A nanobody against a Bacillota acyl-CoA hydrolase

The surface this nanobody covers on the Bacillota acyl-CoA hydrolase combines a helix carrying charged side chains, exposed strands with hydrophobic and aromatic residues, and nearby loops. All structures here are computed, and whether binding rises or falls is a prediction that no experiment has checked.

Target sequence: MTFRKPSKNYETKMRIRMSSKDVFYGGGVVNGSRSIRLMGDVAERLMIMTEGNEGKCIEYEMIRLYNPIFAGDYLEMVGRIIGEDGSKKKIQCRTFKIATNPKIENQPSAIDVLEEPILCTEFIGTYDSVQ

Starting nanobody: QVQLVESGGGSVQAGGSLRLSCAASGSGFSIINMGWYRQAPGKQRELVAAIDFRGDTYYADFVKGRFTISRDNAKNTVYLQMNSLKPEDTAVYYCKASILRGGPISELQAYWGQGTQVTVSS

Structure prediction before any mutation:
Amino acid sequence: MTFRKPSKNYETKMRIRMSSKDVFYGGGVVNGSRSIRLMGDVAERLMIMTEGNEGKCIEYEMIRLYNPIFAGDYLEMVGRIIGEDGSKKKIQCRTFKIATNPKIENQPSAIDVLEEPILCTEFIGTYDSVQ
Amino acid sequence: QVQLVESGGGSVQAGGSLRLSCAASGSGFSIINMGWYRQAPGKQRELVAAIDFRGDTYYADFVKGRFTISRDNAKNTVYLQMNSLKPEDTAVYYCKASILRGGPISELQAYWGQGTQVTVSS
Repeated sequence: MTFRKPSKNYETKMRIRMSSKDVFYGGGVVNGSRSIRLMGDVAERLMIMTEGNEGKCIEYEMIRLYNPIFAGDYLEMVGRIIGEDGSKKKIQCRTFKIATNPKIENQPSAIDVLEEPILCTEFIGTYDSVQ
Repeated sequence: QVQLVESGGGSVQAGGSLRLSCAASGSGFSIINMGWYRQAPGKQRELVAAIDFRGDTYYADFVKGRFTISRDNAKNTVYLQMNSLKPEDTAVYYCKASILRGGPISELQAYWGQGTQVTVSS
């Protein structure tokens, strides 16, 4: 496969809050596969926008978990097409934490909107519209 | 450490069937993608079929309709059912698993099996 730069910048986003039901590890930590699954939905949206169908993921070139995600975190997943080869698209998805529970004593429902989003999870995958 | 154990290769006549298995041993990890690649002498290794953690399947054009990939999550095992085999399917078949170790900080790592020979005679 030989990917070239896309002729147009396609991007899409999704926002979601992590609940206590997403917790897998101690300390309120969410399983990394949860954000990867959500980023897959963003990638499929990009495929629909550009190819008219959700496509299928062929492979992942890279997946990295940079920072933990906790229950109460507000996430933004951003997807971009970074390469094209006919029916195949190379898609980068990144999950950012944009707001979190600051864990202030006496304020359990507080929300701290971050001035700088924190990169938590990233993948680069190849999707194909022909199946 | 993750170890991939392949089985099910062998020799068959054209039109026959084989079922390949690949089990990932170990614990403390999530399998993101598993699949089968093949390489015939003098040719590049090529994707045959893959299945990801969501259950989505992908097939190369040359095998679609004849082969079926499936996964048993409880056993961390992937299967390739190969039907209507042709002599051009003769190759070494490699299992690949792309794996994340557990924990909040990790990165994808690829593991390969040692390969199993599939030979289809006319």

Numbering runs sequentially along each chain, without an antibody scheme. Each trial makes mutations in the working design, the best nanobody so far. Initially, its CDR1 loop rests on the target's Tyr60 and Ile63, CDR2 reaches the helix and the strand around Ile58, and CDR3 runs alongside Ile63 to Leu65.

What happens with Arg54 to Gly in CDR2 and Leu108 to Ser in CDR3? The variant scores far below the start, with no reliable pose. Arg54 had formed a salt bridge with the target's Glu44, and Leu108 had covered its Tyr60 and Ile63. Glycine cannot supply that charge, nor serine that hydrophobic bulk, so either loss could matter.

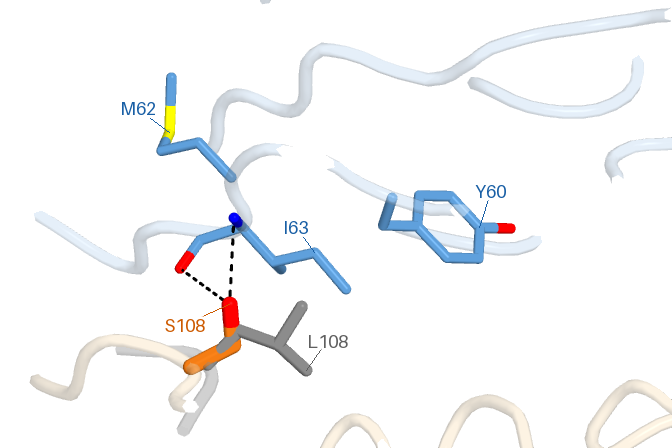
Leu108 to Ser near Tyr60, Met62 and Ile63, with the old side chain gray, the new one orange and target residues blue. These views use one predicted model apiece and draw its polar contacts as dashes; the text follows the consensus of the predictions, so the two can differ.

How do Gly102 to Tyr and Glu107 to Trp fare in CDR3? Predicted binding is greatly reduced, and the model cannot settle on a complex. Gly102 had no stable contact, while Glu107 paired with the target's Arg64, a salt bridge tryptophan cannot make.

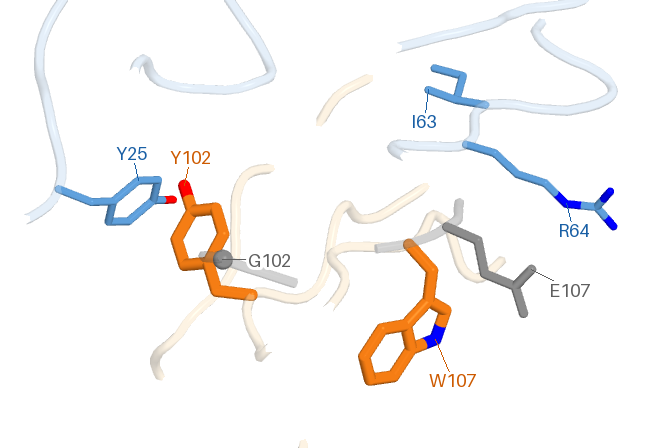
Gly102 to Tyr and Glu107 to Trp, overlaid on the earlier pose, with the target's Tyr25, Ile63 and Arg64.

What about Ile32 to Met in CDR1 with Ser106 to Thr in CDR3? This pair ranks far lower, its placement uncertain. Ile32 had nestled against the target's Tyr60 and Ile63, and Ser106 had bonded backbone to backbone with its Leu65. Flexible methionine may fit less snugly, or branched threonine may disturb that pairing.

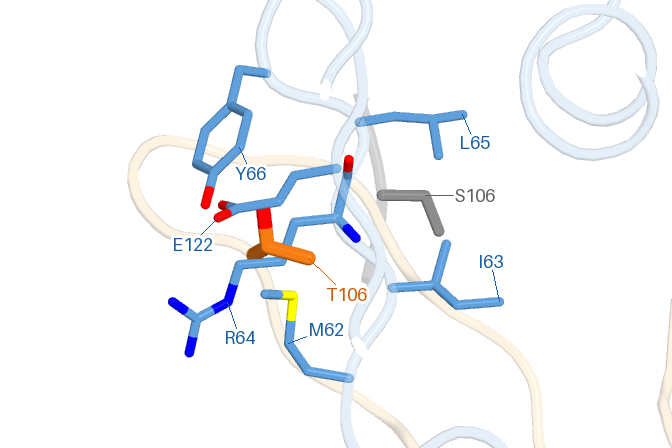
Ser106 to Thr, overlaid on the earlier pose, near the target's Arg64, Leu65 and Tyr66.

Suppose Glu107 to Trp comes with Asp52 to Ile in CDR2? By the model, the variant is much less likely to bind, and no dependable pose emerges. Asp52 had no consistent contact. Losing the salt bridge to the target's Arg64 is the common thread with the earlier tryptophan trial, though it is never tested alone.

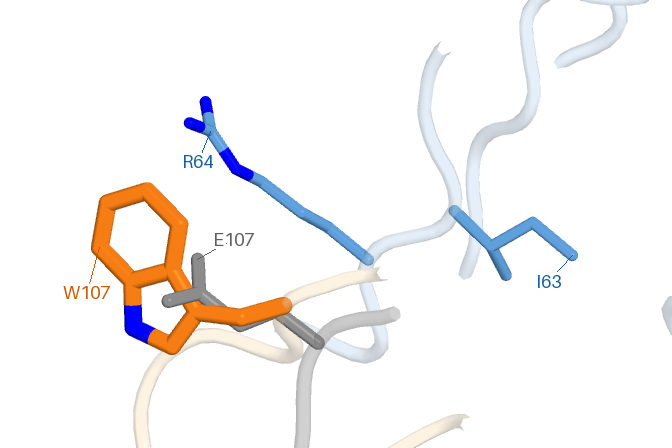
Glu107 to Trp, overlaid on the earlier pose, beside the target's Ile63 and Arg64.

What follows from Phe53 to Trp, Arg54 to Lys, Tyr59 to Arg and Ile105 to Leu? The combination scores far below the start and cannot be placed with confidence. Phe53 and Arg54 had leaned on the target's helix, Tyr59 shared a backbone hydrogen bond with its Gln131, and Ile105 was peripheral. Tryptophan may crowd the helix, and lysine offers fewer hydrogen bonds than arginine, but the cause is unresolved.

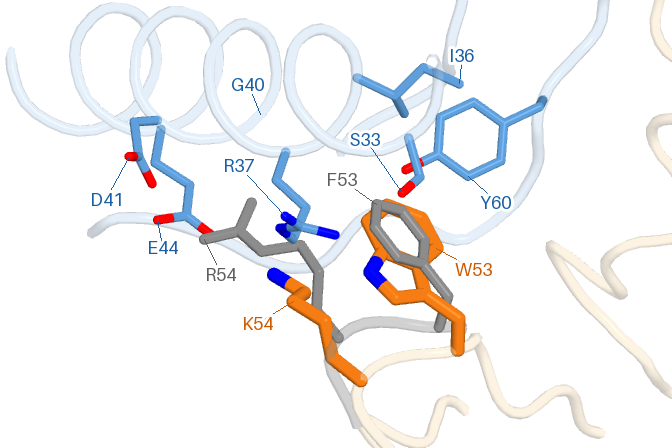
Phe53 to Trp and Arg54 to Lys by the target's Ile36, Arg37, Asp41 and Glu44.

How does CDR3 take Gly103 to Gln and Ala110 to Asn? Predicted binding is improved, and this becomes the working design. Gly103 only grazed the target's Leu65. Glutamine lies against Tyr25 and Leu65 there, hydrogen-bonding to Tyr25, Asn31 and the Gly32 backbone. Position 110 stays clear of the target, so the glutamine's reach is the likelier explanation, despite lost contacts with the target's Gln131.

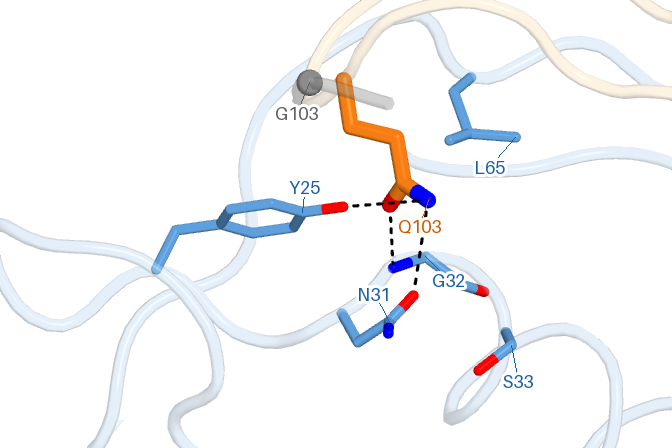
Gly103 to Gln among the target's Tyr25, Asn31, Gly32 and Leu65.

What do Ser30 to Ile in CDR1 and Phe53 to Ile in CDR2 do? Predicted binding is essentially unchanged, so neither is kept. Position 30, previously free, now touches the target's Ser33, while position 53 trades the target's Ile36 for Ser33 and stays on Arg37. The binder's Arg54 gains a salt bridge to Asp41, but its Gln103 leaves Leu65, so gains and losses may cancel.

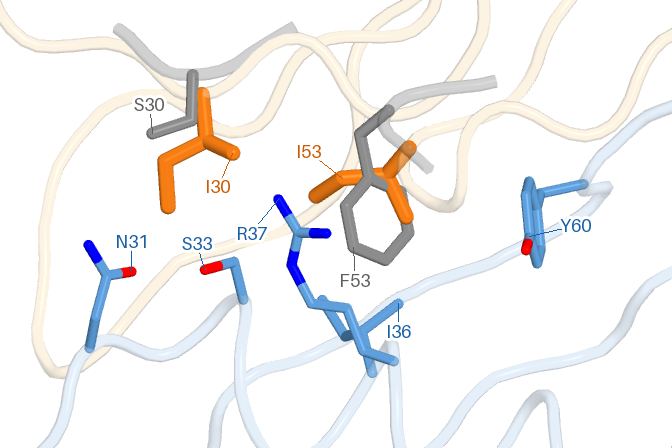
Ser30 to Ile and Phe53 to Ile near the target's Ser33, Ile36 and Arg37.

Where do Asp56 to Gly, Thr57 to Arg, Leu100 to Asp and Leu108 to Val lead? The variant ranks far lower, without a trustworthy pose. Asp56 had sat near the target's like-charged Glu44, and Thr57 made little contact. The leucines had covered the target's Tyr60, Ile63 and Leu65, and a charge and a shorter side chain probably suit that hydrophobic patch poorly.

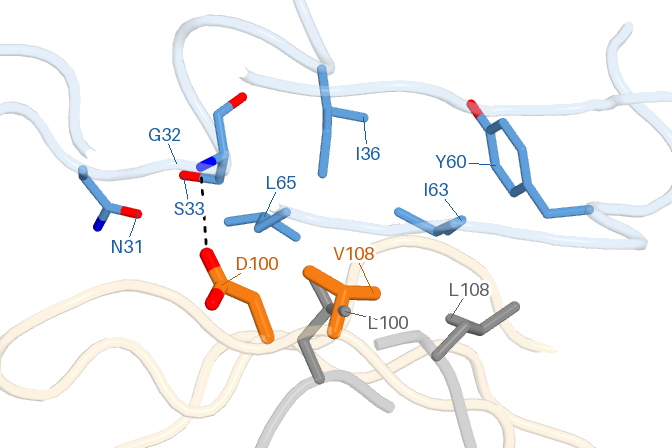
Leu100 to Asp and Leu108 to Val over the target's Tyr60, Ile63 and Leu65.

What comes of Phe53 to Ile, Arg101 to Pro, Ile105 to Val and Leu108 to Met? This variant scores above the working design and replaces it. Met108 preserves leucine's contacts with the target's Tyr60 and Ile63, and Ile53 still rests on its Arg37. Pro101 stays off the target and Val105 remains marginal. The binder's Arg54 adds helix contacts, while its framework loses those with Ile58 and Glu59. Proline might stiffen CDR3, but no single mutation can be credited.

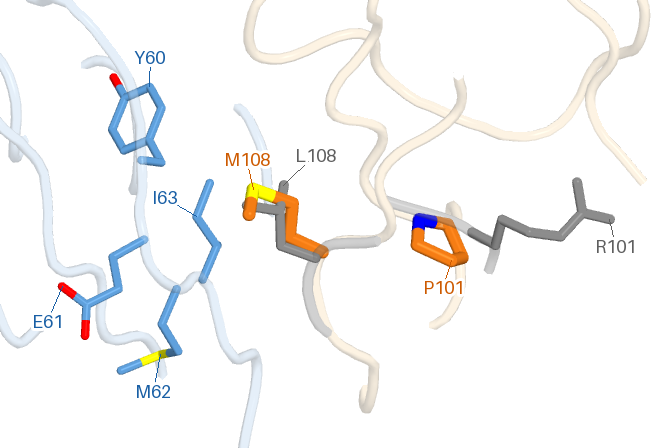
Leu108 to Met and Arg101 to Pro, with the target's Tyr60 and Ile63.

And Val105 to Pro with Ser106 to Ala in CDR3? The variant ranks about level and is set aside. Position 105 still only brushes the target. Alanine retains the backbone bond to the target's Leu65 and adds packing there, suggesting that serine's hydroxyl is dispensable.

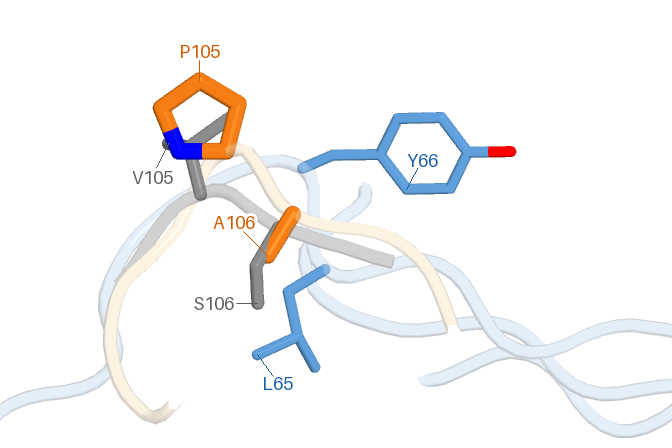
Val105 to Pro and Ser106 to Ala beside the target's Leu65 and Tyr66.

What is the effect of Ser30 to Thr, Ile53 to Leu, Gln103 to Tyr and Ser106 to Val? Predicted binding is sharply reduced. Thr30 remains peripheral, Leu53 stays on the target's Arg37, and Val106 keeps the bond to its Leu65. Tyr103 finds no lasting contact, though glutamine only skimmed the target in this working design. Contacts with the target's Gln131 disappear, but these shifts hardly explain so large a drop.

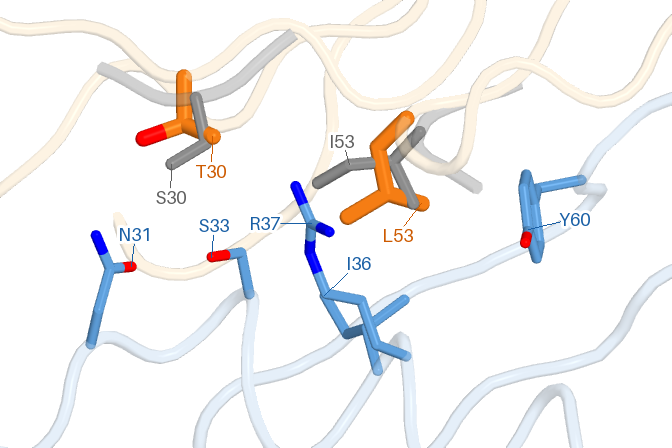
Ile53 to Leu and Ser30 to Thr near the target's Asn31, Ser33 and Arg37.

How about Ile32 to Phe in CDR1 and Thr57 to Val in CDR2? The pair scores far below the working design. Phenylalanine adds the target's Ser33 and Ile36 to isoleucine's partners, Tyr60 and Ile63, while position 57 stays marginal. More contact need not mean better fit: given the methionine trial, this site may prefer isoleucine's compact shape.

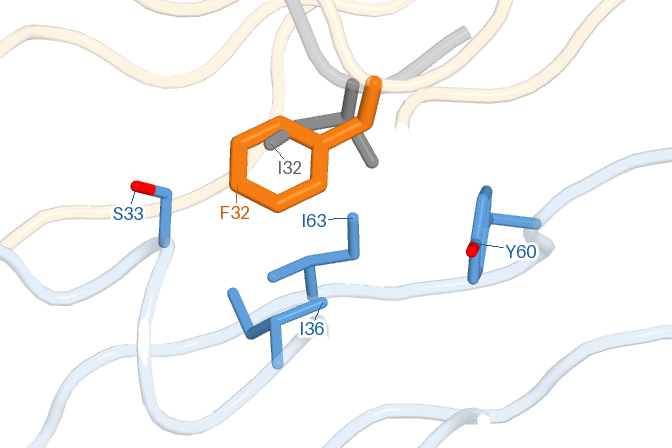
Ile32 to Phe among the target's Ser33, Ile36, Tyr60 and Ile63.

What results from Tyr58 to Phe, Tyr59 to Phe, Pro104 to Leu and Ser106 to Ile? The model finds binding much less likely and gives no firm pose. The tyrosines had engaged the target's Ile58, Asp128 and Gln131, and Pro104 its Pro68. Phe58 lacks the hydroxyl to bond with Asp128, and CDR3 loses a rigid proline while gaining a branched residue at 106; any of these could contribute.

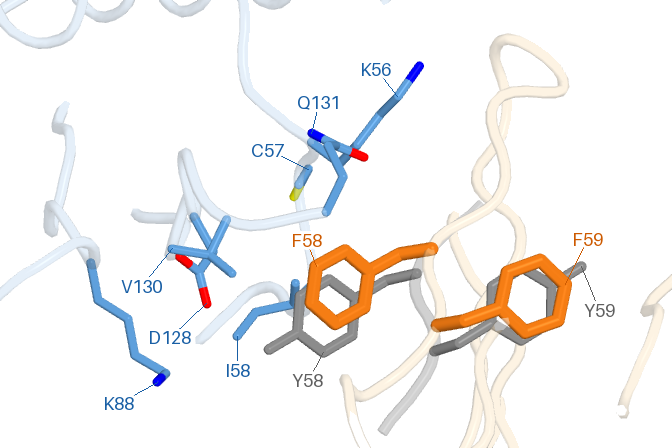
Tyr58 to Phe and Tyr59 to Phe near the target's Ile58, Asp128 and Gln131.

What do Ser30 to Ile and Asn33 to Ser bring to CDR1? The variant ranks higher and becomes the working design. Ile30 turns a glancing touch into packing on the target's Gly32 and Ser33. Shrinking the binder's Asn33 gives up contacts with the target's Ile58 and Tyr60, but the binder's Asp52 now hydrogen-bonds to Tyr60, perhaps using the freed space. Ile30 accompanied no gain earlier, so context or the serine may matter.

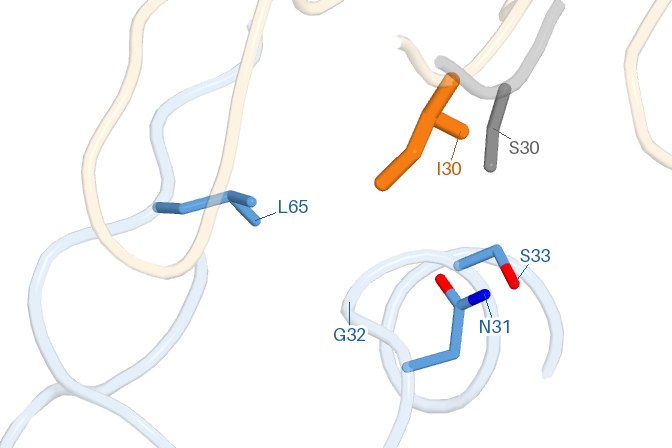
Ser30 to Ile beside the target's Asn31, Gly32 and Ser33.

What happens with Gly102 to Leu and Ser106 to Val in CDR3? Predicted binding is greatly reduced. Leu102 loses glycine's faint touch on the target's Leu65, while Val106 keeps its backbone bond there. The binder's Gln103 loses the target's Tyr25 and Gly32, suggesting that lost flexibility or added branching reshapes the loop.

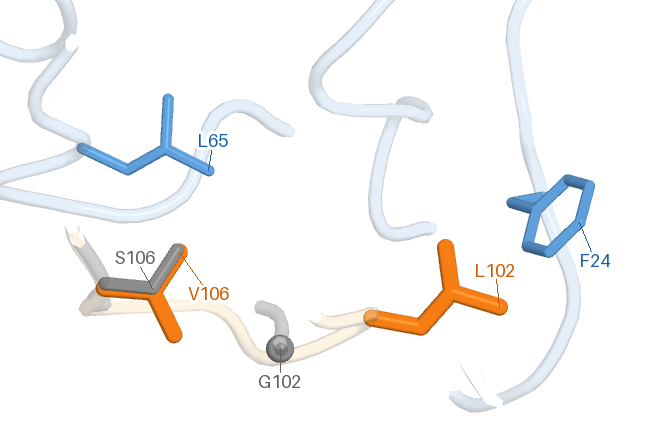
Gly102 to Leu and Ser106 to Val with the target's Phe24 and Leu65.

How does CDR2 take Ile53 to Leu and Tyr58 to Arg? The variant scores about the same and is not adopted. Leucine stays on the target's Arg37 and swaps Ser33 for Ile36. Arginine keeps tyrosine's packing on the target's Ile58 and bonds to its backbone, perhaps offsetting lost contacts with Gln131.

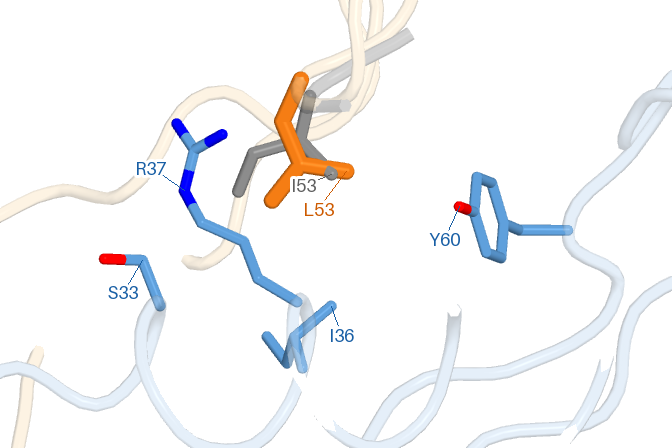
Ile53 to Leu near the target's Ser33, Ile36 and Arg37.

What about Arg54 to Leu with Ser106 to Val? The pair ranks far lower, with no convincing pose. Arg54 by now bridges the target's Asp41 and Glu44, which neutral leucine cannot do. Valine at 106 has also accompanied other large drops, so both mutations are suspect.

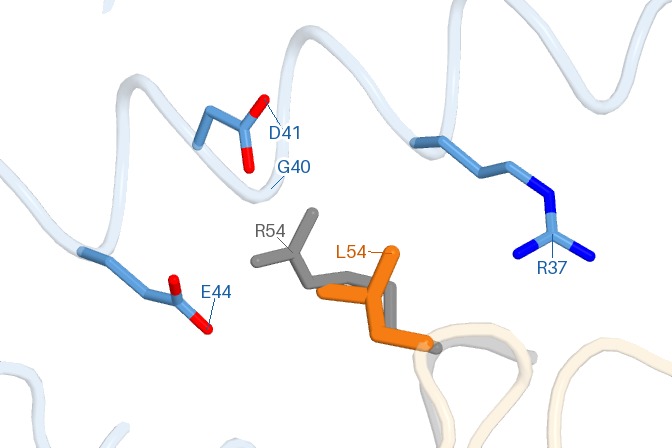
Arg54 to Leu by the target's Arg37, Gly40, Asp41 and Glu44.

Where do Ile30 to Gln and Arg54 to Asn leave the design? It scores below the working design and is dropped. Gln30 replaces packing with a hydrogen bond to the target's Ser33. Asn54 bonds to the target's Arg37 but forfeits both salt bridges, probably a poor exchange.

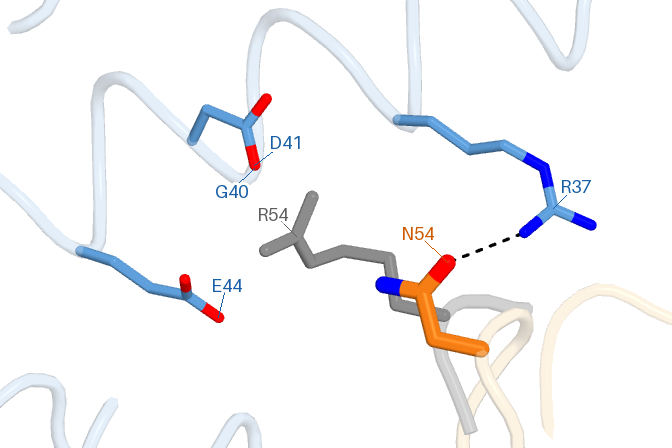
Arg54 to Asn by the target's Arg37, Asp41 and Glu44.

The best design ranks far higher than the start and has a confidently modelled interface. It carries Ser30 to Ile, Asn33 to Ser, Phe53 to Ile, Arg101 to Pro, Gly103 to Gln, Ile105 to Val, Leu108 to Met and Ala110 to Asn.

Its sequence: QVQLVESGGGSVQAGGSLRLSCAASGSGFIIISMGWYRQAPGKQRELVAAIDIRGDTYYADFVKGRFTISRDNAKNTVYLQMNSLKPEDTAVYYCKASILPGQPVSEMQNYWGQGTQVTVSS

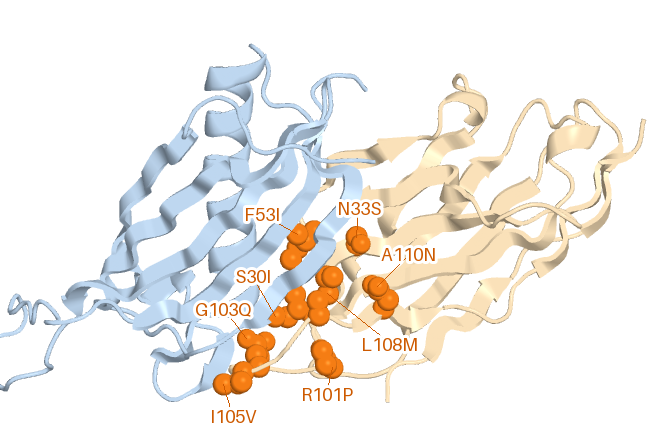
The final complex, with the target pale blue, the binder pale orange and side chains that differ from the start as orange spheres.

Since mutations always came in groups, single-position preferences are inferences. The predictions favor hydrophobic cover for the target's Tyr60, Ile63 and Leu65, supplied by the binder's Ile32, Leu100 and methionine or leucine at 108. They favor Arg54 facing the target's Asp41 and Glu44, Glu107 facing its Arg64, and Gln103 reaching its Tyr25 and Gly32. Against the helix, isoleucine suits binder position 30, and a medium hydrophobic residue suits 53. Position 106, whose backbone pairs with the target's Leu65, does best as serine or alanine. The predictions argue against branching at 106, bulk at 102, a ring at 32, shorter or charged replacements over the hydrophobic patch, and giving up the salt bridges at 54 and 107.